# A nanobody against a bacterial DinB family protein

The starting design is a nanobody that lies across a mostly helical face of a bacterial DinB family protein, using its three binding loops (CDR1, CDR2 and CDR3) and part of its framework. Every structure and binding outcome here comes from prediction, with nothing measured.

Target: MTRPAEVWLRGPIDGIHPLLQPAAHAILQVGEDVLPIVSDLTPDLLWARPAGAAAIGFHLLHLPGSLDRLLTYSRGAALTPEQLNELAAERTAHEDRPELSRLLARFATGIAASLDYIRSVSEASLLIPREVGRKRLPSTTLGLIFHAAEHSSRHAGQIVTLNIVVRPD

Starting design: QVQLVESGGGLVQAGGSLRLSCAASGSVKNSLMQGWYRQAPGKQRELVAAIVLKRMTVYADSVKGRFTLSRDNAKNTVYLQMNSLKPEDTAVYYCNVLAYSSYWGQGTQVTVSS

Modelled complex:
Amino acid sequence: MTRPAEVWLRGPIDGIHPLLQPAAHAILQVGEDVLPIVSDLTPDLLWARPAGAAAIGFHLLHLPGSLDRLLTYSRGAALTPEQLNELAAERTAHEDRPELSRLLARFATGIAASLDYIRSVSEASLLIPREVGRKRLPSTTLGLIFHAAEHSSRHAGQIVTLNIVVRPD
Amino acid sequence: QVQLVESGGGLVQAGGSLRLSCAASGSVKNSLMQGWYRQAPGKQRELVAAIVLKRMTVYADSVKGRFTLSRDNAKNTVYLQMNSLKPEDTAVYYCNVLAYSSYWGQGTQVTVSS
Repeated sequence: MTRPAEVWLRGPIDGIHPLLQPAAHAILQVGEDVLPIVSDLTPDLLWARPAGAAAIGFHLLHLPGSLDRLLTYSRGAALTPEQLNELAAERTAHEDRPELSRLLARFATGIAASLDYIRSVSEASLLIPREVGRKRLPSTTLGLIFHAAEHSSRHAGQIVTLNIVVRPD
Repeated sequence: QVQLVESGGGLVQAGGSLRLSCAASGSVKNSLMQGWYRQAPGKQRELVAAIVLKRMTVYADSVKGRFTLSRDNAKNTVYLQMNSLKPEDTAVYYCNVLAYSSYWGQGTQVTVSS
């Protein structure tokens, strides 16, 4: 049996504007690449920091957290106190060591919520100026959605590599 | 394509029980997550319970010990058994499947009276 085609080769996702399909395809691919390979990690493997690199557990928390925050900016909204608390919790994740099941649920939920939001985005909003972060750096709705997808793919790649590195032969 | 049909909602007194069902009419063999979310008026939609990769079940802290998620593979159906219901469980409950896309049911109302 051959592996299924990568998401970008499966045609458009229903209800998502054609200009947003690349971002949506990448976000769904992140879910498909990551969830199966990390689903049986022990706490020691999940939180290992080979060569001082960030642990898989950090990436599993940061990836959906950054999706949520970047897509919030793409709506023209500021982060809530709850979102800021979640950002702070990412920085202490290696100490708190949340359970894999909680990380996986949050990760999968983040993917689903991102796709739902992207489906709601209209063509008219794509080039609306948006501000990023507390410094209010300039972007657009489209730029932020693309960066959310691209950023997620970078973390997914780190997870895939770390998963190989931390596992015994 | 996946179509989700929810059933089992209704009005119940506090302390009572309800069983929600979500029947899928398409392939869910490649699902990343199947589960239930809820949304109370004026609140954001929140995760209640989900099966991740068909093997790991997770629950919101507010429902642990009271709600049980299960699957019947032969019927392609996911169940949420809700026991010891409280007025704060009042919400519209939505079935979700994350697979090749994100699919949602129409929602079923659960109302818990004191």

Numbering runs sequentially along each chain, without an antibody scheme. The binder's Leu32, Met33 and Leu98 cover a largely nonpolar target surface that includes Leu35, Ala108, Ile111 and Ala112. On one side, CDR2 meets target Ser39, Ser101 and Leu104, and binder Asp61 forms a salt bridge with target Arg102. On the other, CDR3 touches target Arg10 and hydrogen bonds to Asp116 and Arg119.

## The CDR3 loop

What does Y100H do in CDR3?

Result: The modelled interface improves, and this candidate becomes the running best. Binder Tyr100 rests against target Arg10, while histidine touches both Arg10 and Ile13. The smaller ring may fit this target loop more comfortably.

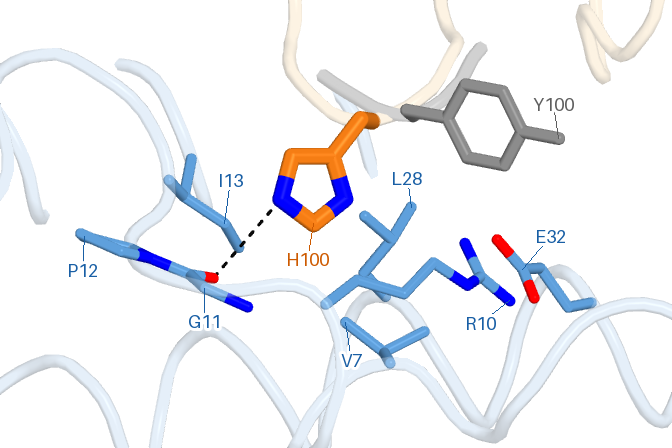
Y100H near target Arg10 and Ile13, with the old side chain in gray, the new one in orange and target residues in blue. These views use one predicted model apiece and draw its polar contacts as dashes; some don't hold up in repeat predictions, and the text doesn't count them.

How does L98Y fare in the same loop?

Result: It is predicted to be very damaging and is dropped. Binder Leu98 lies against target Ile111 and Ala112, but with tyrosine the nanobody cannot be placed reliably. A long ring ending in a hydroxyl probably suits this nonpolar spot poorly.

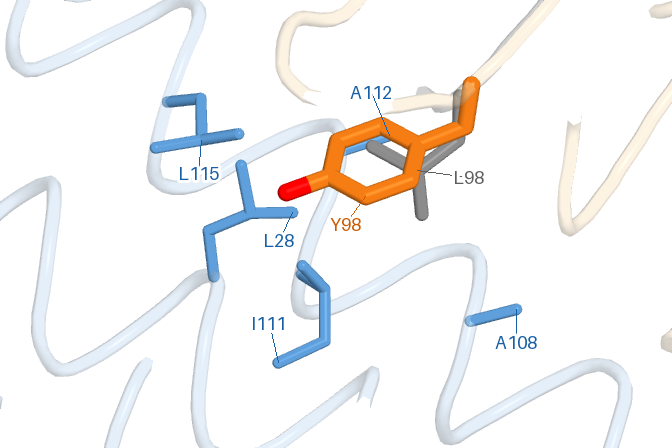
L98Y laid onto the earlier design's pose, beside target Ala108, Ile111 and Ala112.

What if H100I replaces the histidine ring with a branched side chain?

Result: The candidate is far less likely to bind, by the model, so His100 stays. Where histidine meets target Arg10 and Ile13, isoleucine yields no trustworthy arrangement. Since tyrosine also supports a pose, a flat ring with a polar group may matter here.

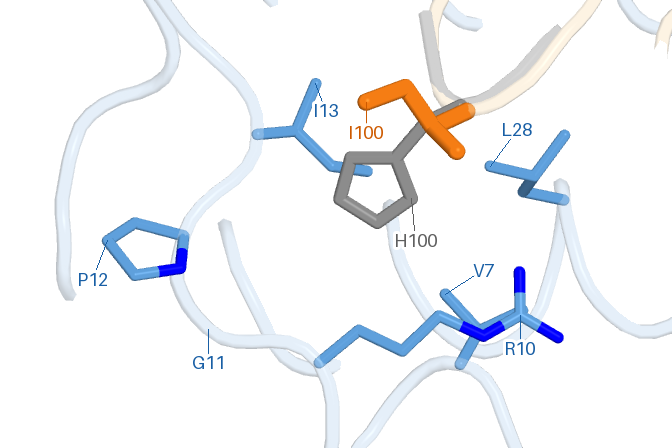
H100I beside target Arg10, Pro12 and Ile13.

## CDR1 and its neighboring loops

What comes of L32M/M56I, which alters CDR1 and CDR2 together?

Result: The modelled interface improves greatly, and both changes join the running best. Binder Met32 covers target Gly31, Glu32 and Leu35, as leucine does. Binder Ile56 keeps target Ser101 but trades Leu100 and Leu104 for Ser39. Elsewhere, binder Met33 gains target Thr109 and binder Val52 gains target Ala105, while binder His100 loosens from target Ile13. The nanobody may sit better on the helices, though neither change can be credited alone.

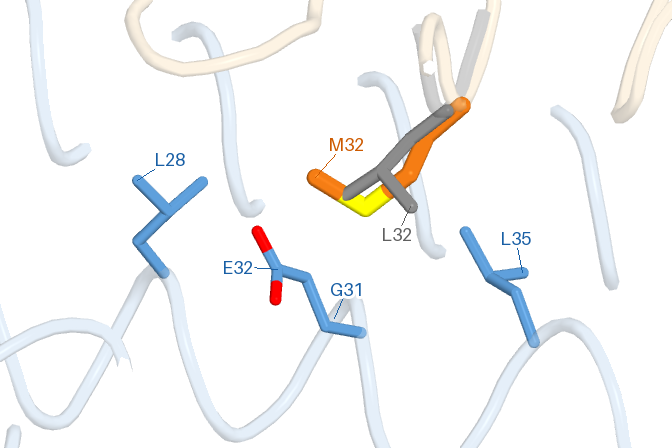
L32M among target Leu28, Gly31, Glu32 and Leu35.

How does H100Y, a return to tyrosine, behave in this setting?

Result: The reversal is predicted to be harmful, and histidine remains. Binder His100 now only grazes target Arg10, Ile13 and Leu28, whereas tyrosine presses against Arg10. These contacts do not explain the preference, but it agrees with the earlier comparison.

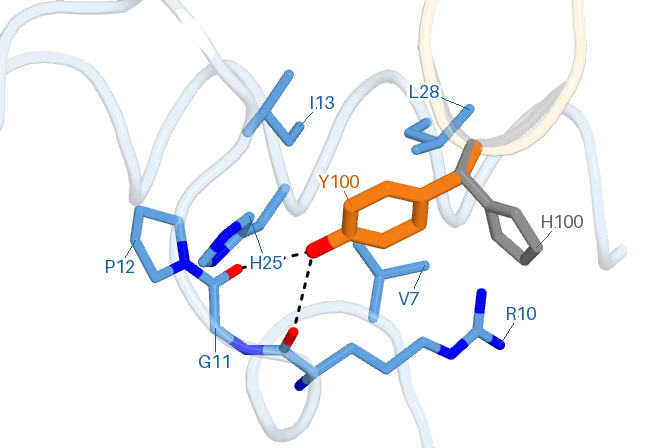
H100Y near target Arg10, Ile13 and Leu28.

What happens when M32Y puts a ring into CDR1?

Result: Binding becomes much less likely, by the model, and the change is discarded. The fit of binder Met32 over target Gly31, Glu32 and Leu35 gives way to an uncertain placement. A rigid ring may be unable to follow the shallow surface that a glycine leaves on a helix.

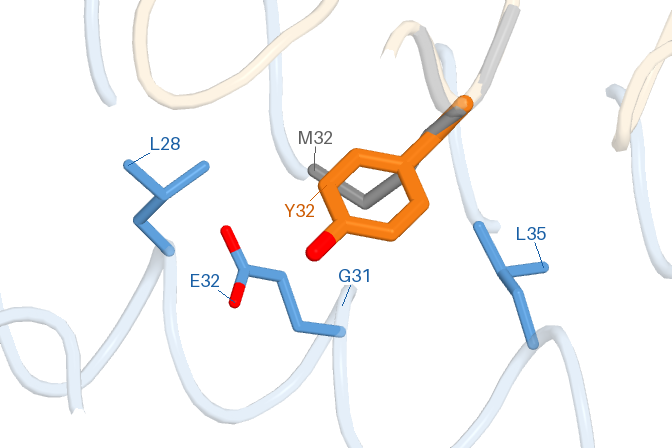
M32Y laid onto the earlier design's pose, by target Gly31, Glu32 and Leu35.

What is the effect of M32E/A99G, in CDR1 and CDR3?

Result: The modelled interface deteriorates, and neither change is kept. The nanobody adopts a different pose, in which its residue 32 leaves the patch around target Gly31 for Ala112 and Leu115 and forms a salt bridge with Arg119. Binder residue 99 goes from brushing target Leu28 to brushing Asp116. A negative charge may be unwelcome beside target Glu32, although glycine could also loosen CDR3.

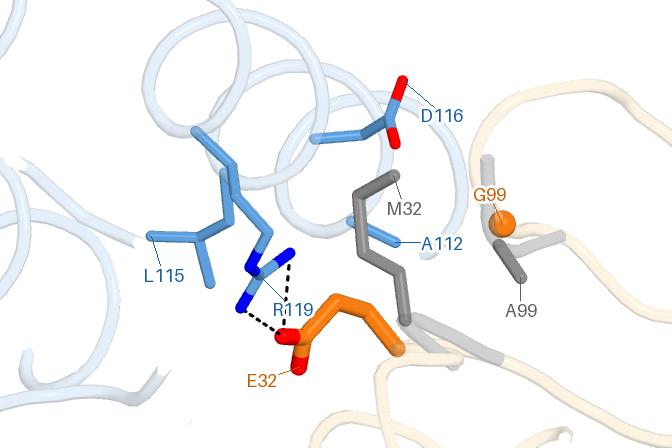
M32E/A99G with the old binder laid onto the new pose, near target Ala112, Leu115, Asp116 and Arg119.

How does CDR3 respond to L98F/S101D?

Result: This pair is predicted to be strongly harmful and is set aside. Binder Phe98 keeps target Ile111 and Ala112, gives up Ala108 and reaches Leu28 and Leu115. Binder Asp101 turns a hydrogen bond with target Arg119 into a salt bridge. However, binder Val52 loses target Leu104 and Ala105, and binder Ser102 loses target Ala112. The local gains may come at the cost of seating elsewhere.

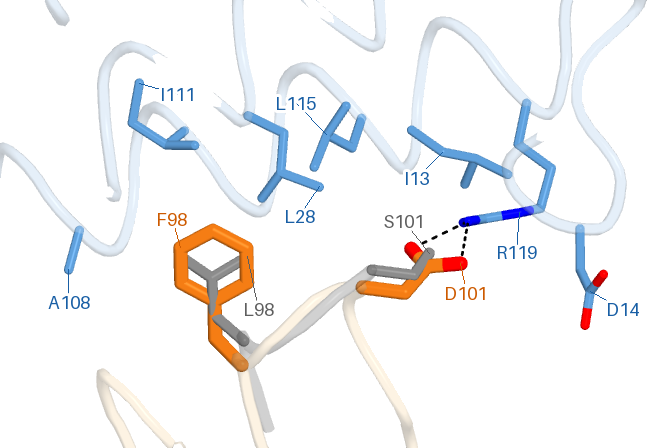
L98F/S101D with target Leu28, Ile111, Leu115 and Arg119.

What does R55S do in CDR2?

Result: It is predicted to be harmless but brings no clear gain, so the running best keeps Arg55. Arginine hydrogen bonds to target Ser39, while the short serine finds no lasting partner. That bond appears to contribute little.

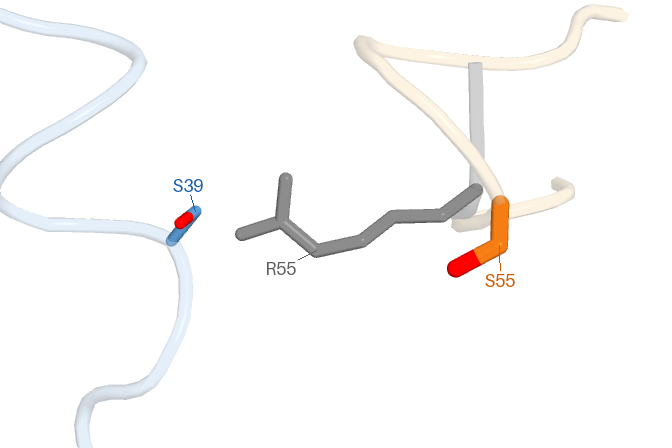
R55S beside target Ser39.

How does M32V, a shorter nonpolar side chain in CDR1, compare?

Result: By the model, this candidate is much less likely to bind, and Met32 stays. Methionine spans target Gly31, Glu32 and Leu35, but valine leaves the nanobody without a dependable pose. Valine branches close to the backbone and may lack the reach of methionine or leucine.

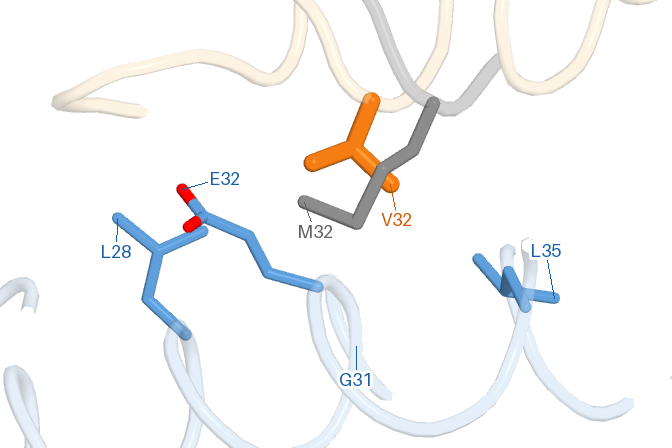
M32V facing target Gly31, Glu32 and Leu35.

## Along the target helix from Ser101 to Arg119

What follows from M33I/I56F, in CDR1 and CDR2?

Result: The modelled interface deteriorates sharply, and the pair is dropped. Binder Ile33 still meets target Ala108 and Thr109, while binder Phe56 keeps target Ser101 and swaps Ser39 for Leu104. Binder Leu47 and Val52 gain contacts with target Thr109 and Ala108, respectively. Yet binder Tyr37 loses its hydrogen bond to target Thr109, and CDR3 loses packing against target Ala108 and Ala112. Either change could be disturbing the fit along the helix.

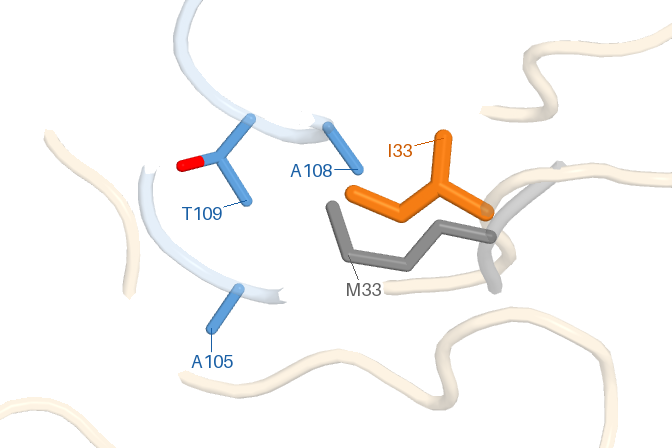
M33I by target Ala105, Ala108 and Thr109.

What about L98D/S101N, which makes CDR3 more polar?

Result: The combination is predicted to be highly damaging and is not kept. Binder Asp98 only skims target Ala112, where leucine covers Ala108, Ile111 and Ala112. Binder residue 101 switches its hydrogen bonding from target Arg119 to Asp14. The pose shifts, separating binder Met32 from target Gly31 and Glu32 and breaking the bond from binder Tyr37 to target Thr109. Placing a charge on a nonpolar patch is a plausible cause, though it is not tested alone.

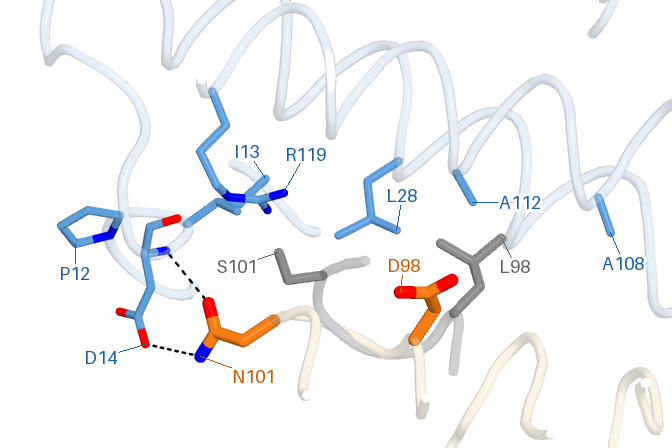
L98D/S101N with target Asp14, Ala108, Ala112 and Arg119.

What happens when V52M lengthens a CDR2 side chain?

Result: The candidate is far less likely to bind, by the model, so Val52 remains. Both side chains touch target Leu104 and Ala105, but with methionine, binder Met33 loses target Thr109 and binder Ile56 loses target Ser101. Binder Lys64 also moves away from the like charge of target Arg102. The extra length may prop the surfaces apart.

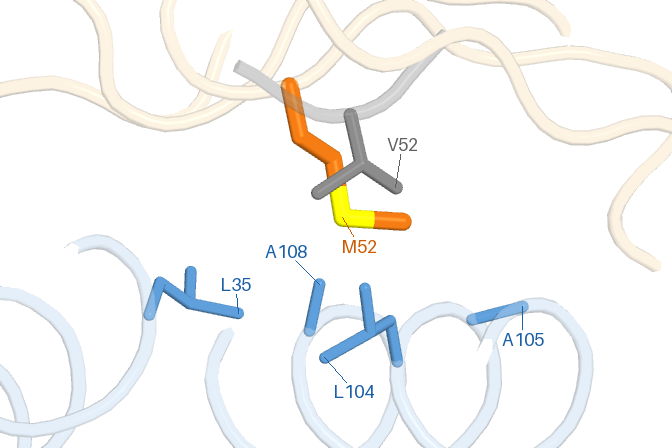
V52M near target Leu35, Leu104 and Ala105.

How does V58Y/S101Y fare, with tyrosines in CDR2 and CDR3?

Result: The pair is predicted to be tolerated, roughly matching the running best without replacing it. Binder Tyr58 meets target Ser101, Arg102 and Ala105, as valine does. Binder Tyr101 preserves the hydrogen bond to target Arg119 and adds packing there and against Ile13 and Ile16. Binder Ile56 gains target Leu104 and binder Lys64 forms a salt bridge with target Glu99, while binder Val52 loses target Ala105. Both sites seem to have room, but added contact brings no clear benefit.

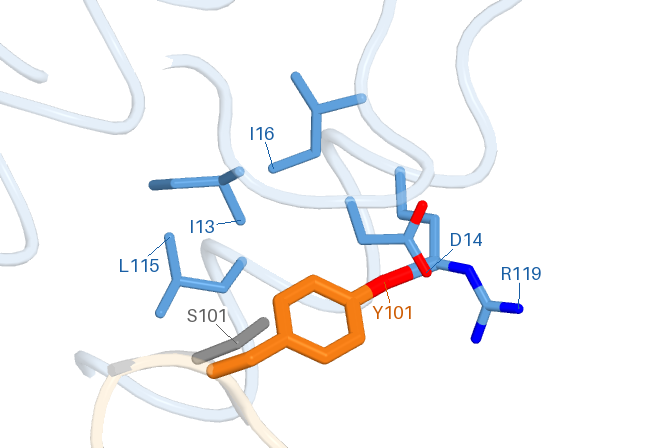
S101Y beside target Ile13, Ile16 and Arg119.

What does I56S do by making a CDR2 residue small and polar?

Result: The modelled interface deteriorates severely, and Ile56 is retained. Isoleucine rests on target Ser39 and Ser101, whereas serine scarcely reaches Ser39 and Leu104. Binder Met33 also loses target Thr109, and the salt bridge between binder Asp61 and target Arg102 breaks. Nonpolar bulk here probably steadies this side of the interface.

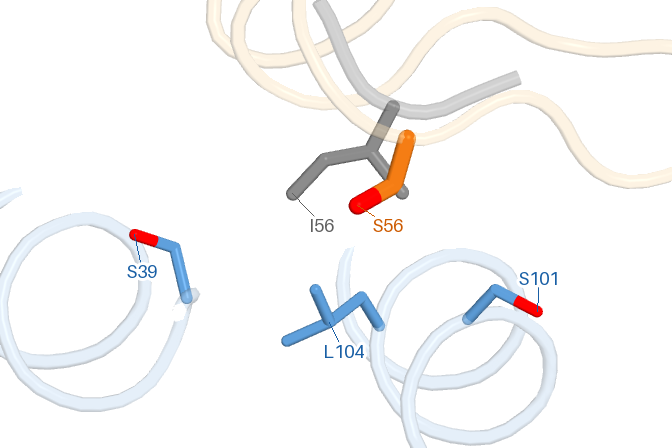
I56S with target Ser39, Ser101 and Leu104.

What comes of M32L/R55G, which restores the CDR1 leucine and puts glycine in CDR2?

Result: Together they are predicted to be very harmful, and both are discarded. Binder Leu32 keeps target Gly31, Glu32 and Leu35, while binder Gly55 gives up the bond to target Ser39. Binder Met33 loses target Thr109, and binder Val52 loses target Leu104 and Ala105. Because R55S is tolerated, the missing bond is an unlikely explanation. The loss of methionine, the flexibility of glycine or both may be responsible.

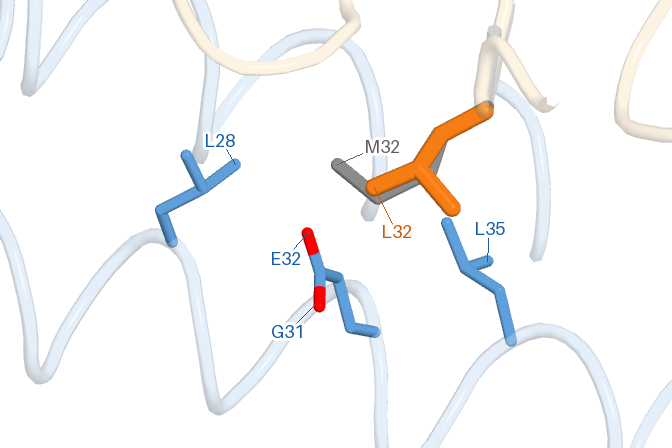
M32L against target Gly31, Glu32 and Leu35.

What if V58D places a negative charge in CDR2?

Result: The change is predicted to be advantageous and enters the running best. Binder Asp58 keeps valine's contacts with target Ser101, Arg102 and Ala105, adding a hydrogen bond to that serine and a salt bridge to the arginine. Binder Leu47 takes over from Tyr37 against target Thr109, binder Ile56 gains target Leu104, and binder Val52 loses target Ala105. Matching the polar groups already within reach probably outweighs the losses.

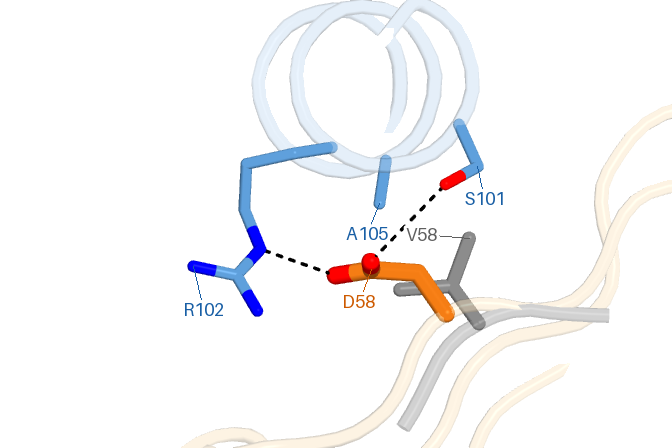
V58D beside target Ser101, Arg102 and Ala105.

How does M33F/S101V, in CDR1 and CDR3, compare?

Result: Binding is much less likely, by the model, and the running best stands. Binder Phe33 still touches target Ala108 and Thr109, while binder Val101 lies against target Ile13 and Arg119 without serine's hydrogen bond. Binder Leu47, Leu98 and Ser102 lose target Thr109, Ala108 and Ala112, respectively. Crowding by the ring and loss of the bond are both possible causes.

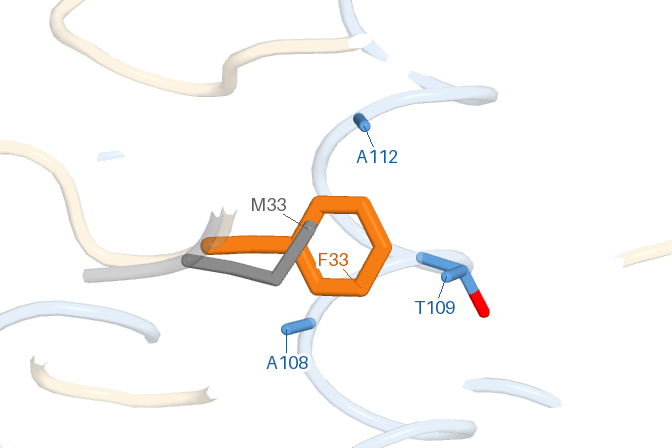
M33F near target Ala108, Thr109 and Ala112.

## The whole interface

The best design overall carries L32M/M56I/V58D/Y100H. Its interface is predicted with confidence, and by the model it is far more likely to bind than the starting design.

Final design: QVQLVESGGGLVQAGGSLRLSCAASGSVKNSMMQGWYRQAPGKQRELVAAIVLKRITDYADSVKGRFTLSRDNAKNTVYLQMNSLKPEDTAVYYCNVLAHSSYWGQGTQVTVSS

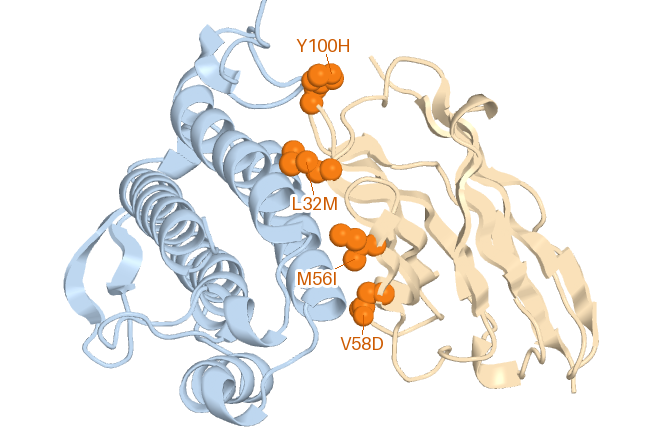
The final complex, with the target in pale blue, the binder in pale orange and the side chains that differ from the start as orange spheres.

The predictions favor a closely fitted nonpolar center. Binder Met32 supplies a long, flexible side chain over target Gly31 and Leu35, while binder Met33 and Leu98 cover the helix from target Ala108 to Ala112. In CDR2, they favor a compact Val52 and a somewhat larger Ile56 near target Leu104.

Around this center, the favored design has matching polar groups. Binder Asp58 and Asp61 pair with target Arg102, binder Ser101 hydrogen bonds to target Arg119, and binder Ser102 and Trp104 bond to target Asp116. Histidine is the preferred residue of those tried at binder position 100, whereas Arg55 can give way to serine.

The predictions argue against tyrosine or valine at binder position 32, tyrosine at 98, methionine at 52, serine at 56 and isoleucine at 100. Acids at 32 or 98, phenylalanine at 56 or 98, and replacements for Met33 also fare poorly, though only paired changes test them. Above all, the predictions favor keeping the nanobody seated along the helices, since a new local contact often comes with losses elsewhere.